Mutations in a minibinder against YheE

The binder covers a surface of YheE, a protein from Bacillales, made up of the N-terminal loop, a tyrosine on a strand, and the C-terminal helix with the residue at the chain's end. This surface mixes hydrophobic side chains with histidines and glutamates. All structures and outcomes here are computed, so they are predictions of binding and not measurements.

Target sequence: MLMHFQFKPLFENKNIPGWNFSFYHKKQRYTGVYHQTGKIEWTTNTPEQEDLEALTSQVHELMLFHVYE

Starting binder, 81 residues: PSKKERKIEAIIKRQKRVLALAISLTIYDFADALQNAEFAGGLSPEQLLQKAIREIKEHIDRAVDYLKRQVLRVLEEEDNN

At the start, the binder's first helix runs from target E61, L62 and F65 to the target's N-terminal loop. A binder loop reaches target H4 and Y24, and the second helix meets target F65, H66 and E69. Each candidate is made from, and compared with, the current lead, meaning the best design so far.

1. Q: Binder V18, in the first helix, rests against target E61 and F65. What does V18I do? A: The candidate ranks worse, and the starting design remains the current lead. The mutant cannot be placed reliably on the target, so its contacts are unknown. Isoleucine is only one carbon larger than valine, which suggests there is little spare room against the target helix.

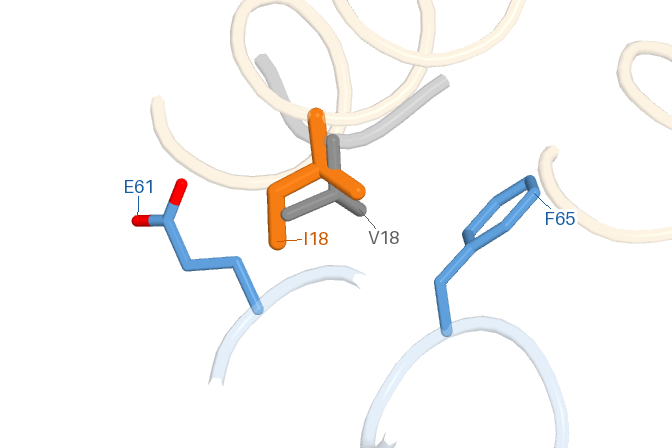
V18I beside target E61 and F65, with the old side chain in gray, the new one in orange and target residues in blue. Only one of the repeated predictions is pictured each time, with dashes for its possible hydrogen bonds; the text counts only contacts that most of the models share.

2. Q: N81, the binder's last residue, has no lasting contact with the target. How does N81Q fare? A: It ranks about the same and is not kept. Q81 also stays clear of the target, as might be expected of a similar amide on a free tail. Elsewhere, binder L21 picks up a contact with target M1, to no evident benefit.

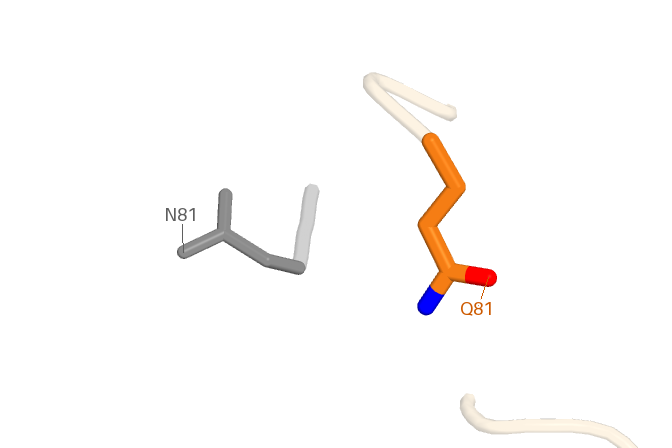
N81Q, with the old binder laid onto the new pose and no target residue near enough to draw.

3. Q: Binder Y28, in the first helix, lies against target M1. What follows from Y28N? A: The modelled interface improves, and Y28N enters the current lead. N28 only grazes target M1 and M3, so new contacts do not explain the gain. A bulky aromatic ring may simply be awkward beside the target's N-terminus.

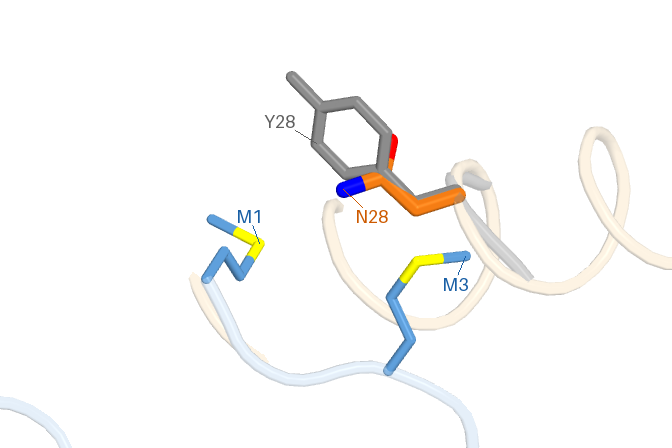
Y28N beside target M1 and M3.

4. Q: Binder R62, in the second helix, leans on target F65 and hydrogen-bonds to the backbone of target H66. What happens with R62F? A: This candidate ranks far worse, so R62 stays. No dependable binding pose emerges. Phenylalanine offers a hydrophobic surface, but its side chain cannot donate a hydrogen bond, and losing that link and the positive charge near the target's acidic end is a likely cause.

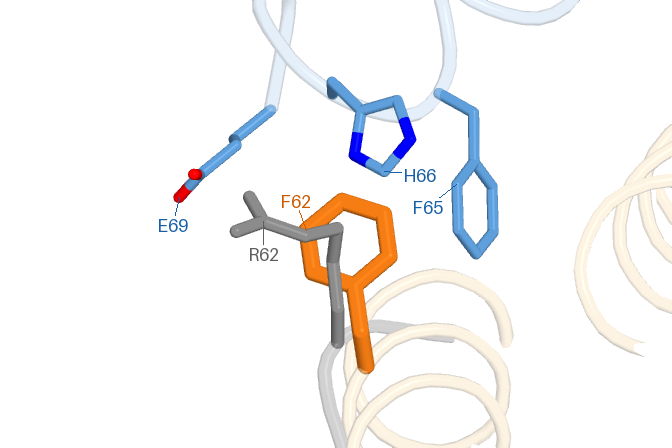
R62F with target F65, H66 and E69.

5. Q: Binder F39, in the loop, sits against target H4 and Y24. What is the effect of F39I? A: The modelled interface deteriorates sharply, and the mutation is dropped. The binder's position on the target becomes uncertain. Both target partners are aromatic, and a flat ring probably fits them in a way that branched isoleucine cannot.

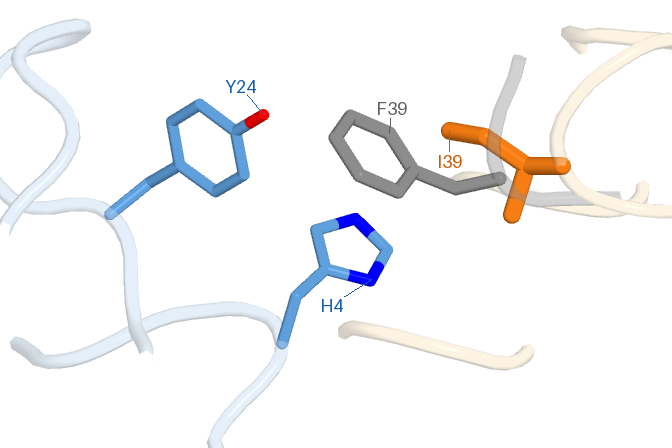
F39I with target H4 and Y24.

6. Q: Binder R14, in the first helix, just brushes target L64. How does R14W compare? A: It ranks far worse, leaving the current lead unchanged. The mutant has no trustworthy pose, and so faint an original contact does not explain so large a loss. Tryptophan may be too bulky here, or the positive charge may matter near the target's glutamates.

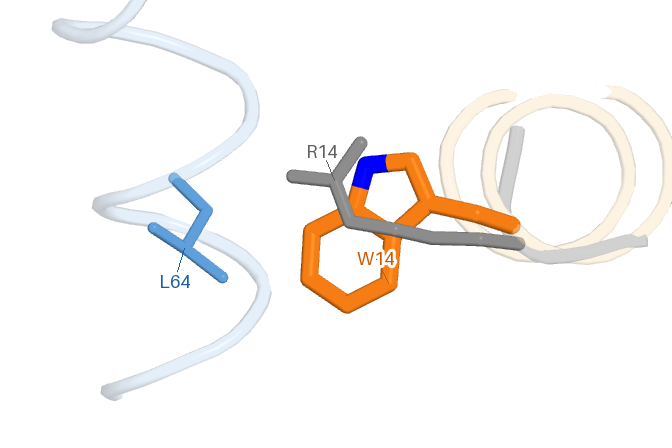
R14W near target L64, with the variant laid onto the earlier design's pose.

7. Q: Binder L25, in the first helix, is in contact with target L2 and L62. What comes of L25I? A: The candidate ranks better, and L25I joins Y28N in the current lead. I25 touches the same leucines, while binder R17 loses its packing against target E61. These contacts give no clear reason for the gain, though isoleucine's shape may better suit the hydrophobic patch where the target's loop meets its helix.

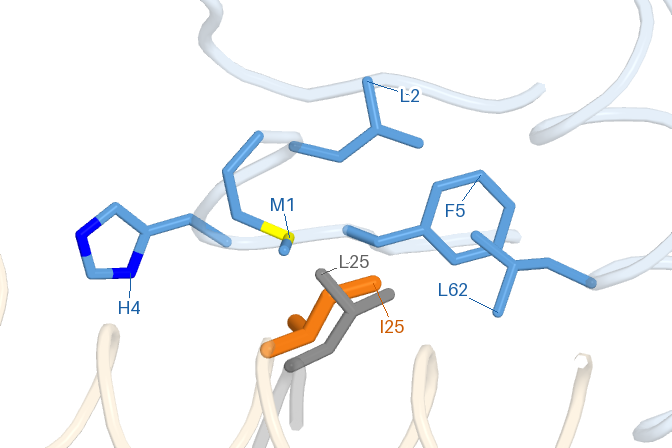
L25I among target M1, L2, H4, F5 and L62.

8. Q: Binder Q15, in the first helix, makes only glancing contact with target F65. What does Q15K do? A: The modelled interface improves greatly, so the current lead now carries Q15K, L25I and Y28N. K15 lies against target F65 and forms a salt bridge with target E69. Binder R14 also gains a salt bridge with target E61, and binder L19 gains contact with F65. Lysine probably suits this spot because its hydrocarbon stem can cover the ring while its charged tip reaches the glutamate.

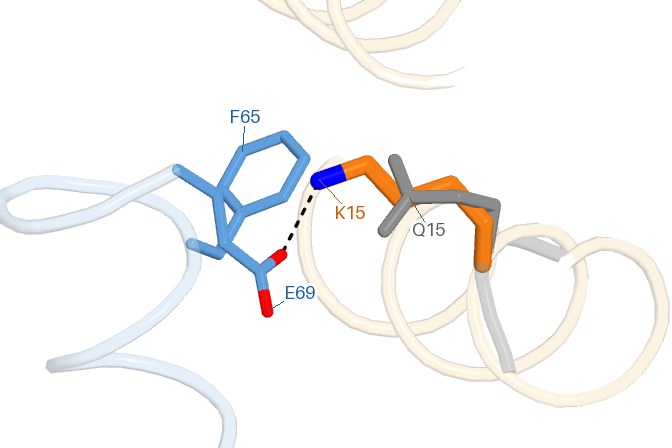
Q15K with target F65 and E69.

9. Q: Binder L21, in the first helix, nestles against target Q58 and L62. How does L21E fare? A: It ranks far worse, and L21 is retained. The complex can no longer be modelled with confidence. A carboxylate is probably costly to bury against a leucine, and nearby target E61 may repel it.

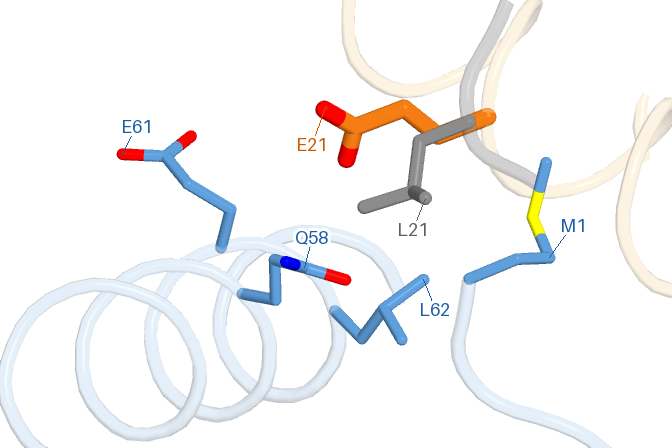
L21E among target M1, Q58, E61 and L62.

10. Q: Binder N28 lightly touches target M1 and M3. What happens with N28L? A: The modelled interface holds about level, and N28 stays. L28 makes fuller contact with both methionines, yet the ranking does not reward it. Extra hydrophobic contact at this position seems to be worth little.

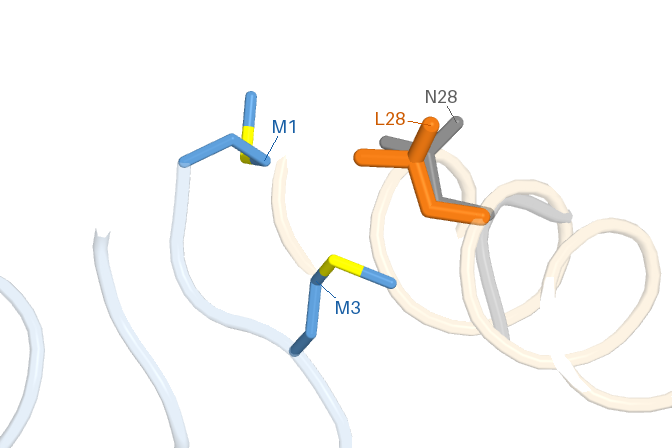
N28L beside target M1 and M3.

11. Q: Binder H59, in the second helix, rests on target F65. What is the effect of H59S? A: The ranking is essentially unchanged, and the mutation is not carried forward. S59 still contacts F65, and binder R69 gains a hydrogen bond to the backbone of target E69. The histidine ring appears dispensable, perhaps because other binder side chains also surround F65.

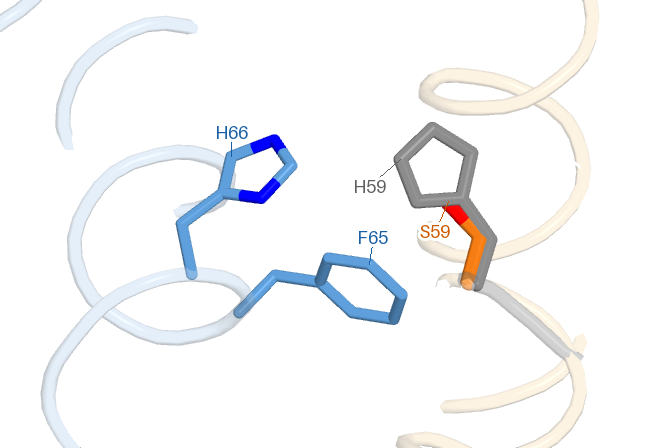
H59S with target F65 and H66.

12. Q: F39G removes the binder loop side chain that lies against target H4 and Y24. How does it rank? A: It ranks worse, so F39 remains. G39 makes no persistent contact with the target. Binder D29 gains a hydrogen bond to target H4, but this apparently does not make up for the missing ring.

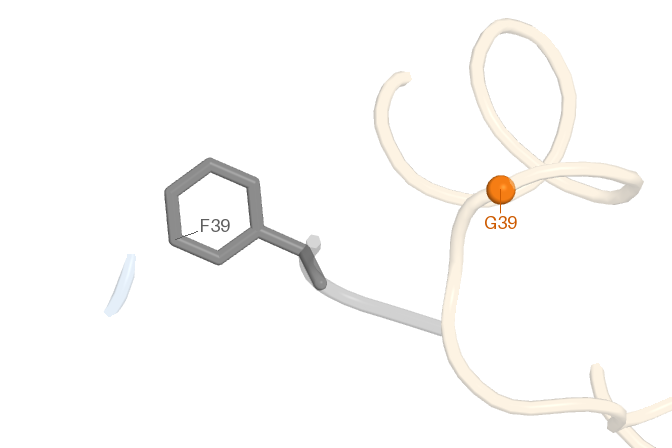
F39G, with the old binder laid onto the new pose and no target residue close enough to show.

13. Q: Binder E38, in the loop, skims target Y24. What follows from E38D? A: The candidate ranks roughly level with the current lead, which keeps E38. The shorter aspartate has the same charge but no stable target contact, suggesting that the light touch on Y24 contributes little.

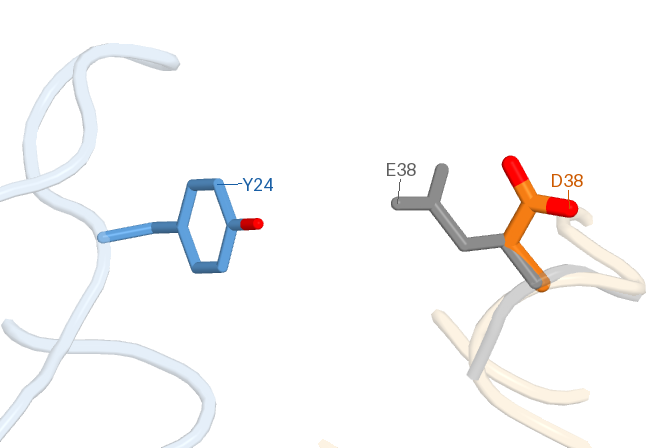
E38D near target Y24.

14. Q: Binder K15 lies against target F65 and forms a salt bridge with target E69. What does K15N do? A: The modelled interface deteriorates severely, and K15 is kept. N15 has no consistent contact with the target. Binder L19 also loses target F65, and binder Y66 loses target E69. Asparagine, like the original glutamine, is neutral and shorter than lysine, so this position probably depends on reach, positive charge or both.

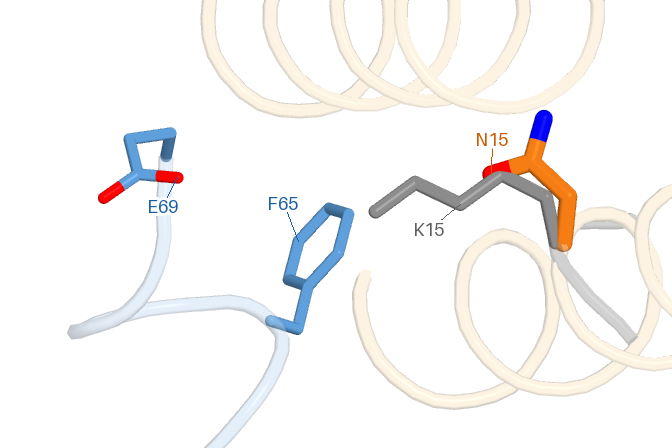
K15N with target F65 and E69.

15. Q: F39L puts leucine where the binder's phenylalanine meets target H4 and Y24. How does it compare? A: It ranks far worse and is set aside. L39 makes only faint contact with H4 and loses Y24, while binder R62 loses a hydrogen bond to the backbone of target F65. Together with the isoleucine and glycine results, this points to a need for the aromatic ring. The contacts do not explain why glycine costs less than either hydrophobic replacement.

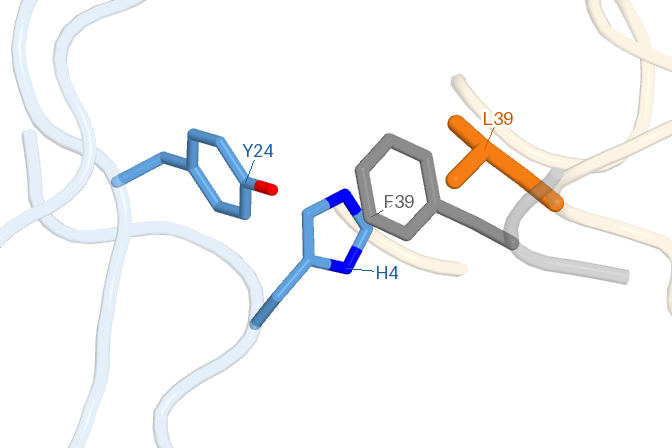
F39L with target H4 and Y24.

16. Q: Binder N28 sits just within reach of target M1 and M3. What comes of N28S? A: The modelled interface is about as good as before, and the current lead stands. S28 settles against target M3. Asparagine, leucine and serine rank alike here, which fits the idea that the earlier gain comes from removing tyrosine.

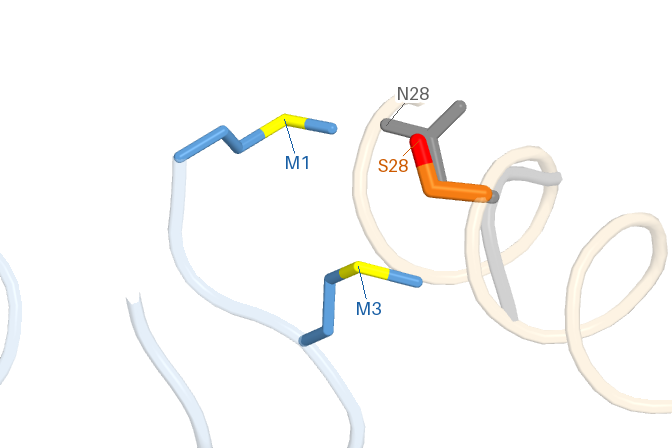
N28S beside target M1 and M3.

The best design of the series carries Q15K, L25I and Y28N. It ranks far better than the start, and its interface is predicted with confidence.

Final sequence: PSKKERKIEAIIKRKKRVLALAISITINDFADALQNAEFAGGLSPEQLLQKAIREIKEHIDRAVDYLKRQVLRVLEEEDNN

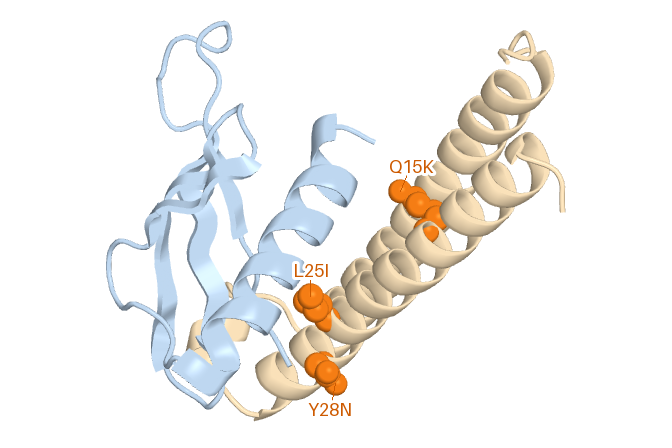
The whole final complex, with the target in pale blue, the binder in pale orange and the side chains that differ from the start as orange spheres.

Against the C-terminal helix of YheE, the predictions favor a closely fitted hydrophobic face bordered by positive charge. Binder V18, L19 and A22 cover target F65, while binder L21 and I25 cover target L62. Shape matters here, with valine preferred to isoleucine at 18 and isoleucine to leucine at 25. Binder R14, K15 and R17 supply salt bridges to the acidic patch of target E61 and E69, and binder R62 hydrogen-bonds to the target backbone.

At the other end of the site, the predictions favor phenylalanine at binder position 39, against target H4 and Y24, and a side chain smaller than tyrosine at 28. Binder D29 and D32 hydrogen-bond to target H4, though no candidate tests them. Binder positions 38, 59 and 81 tolerate the mutations tried. For predicted binding, the binder changes to avoid are a negative charge at 21, a neutral amide at 15, aromatic replacements for the arginines at 14 and 62, and loss of the ring at 39.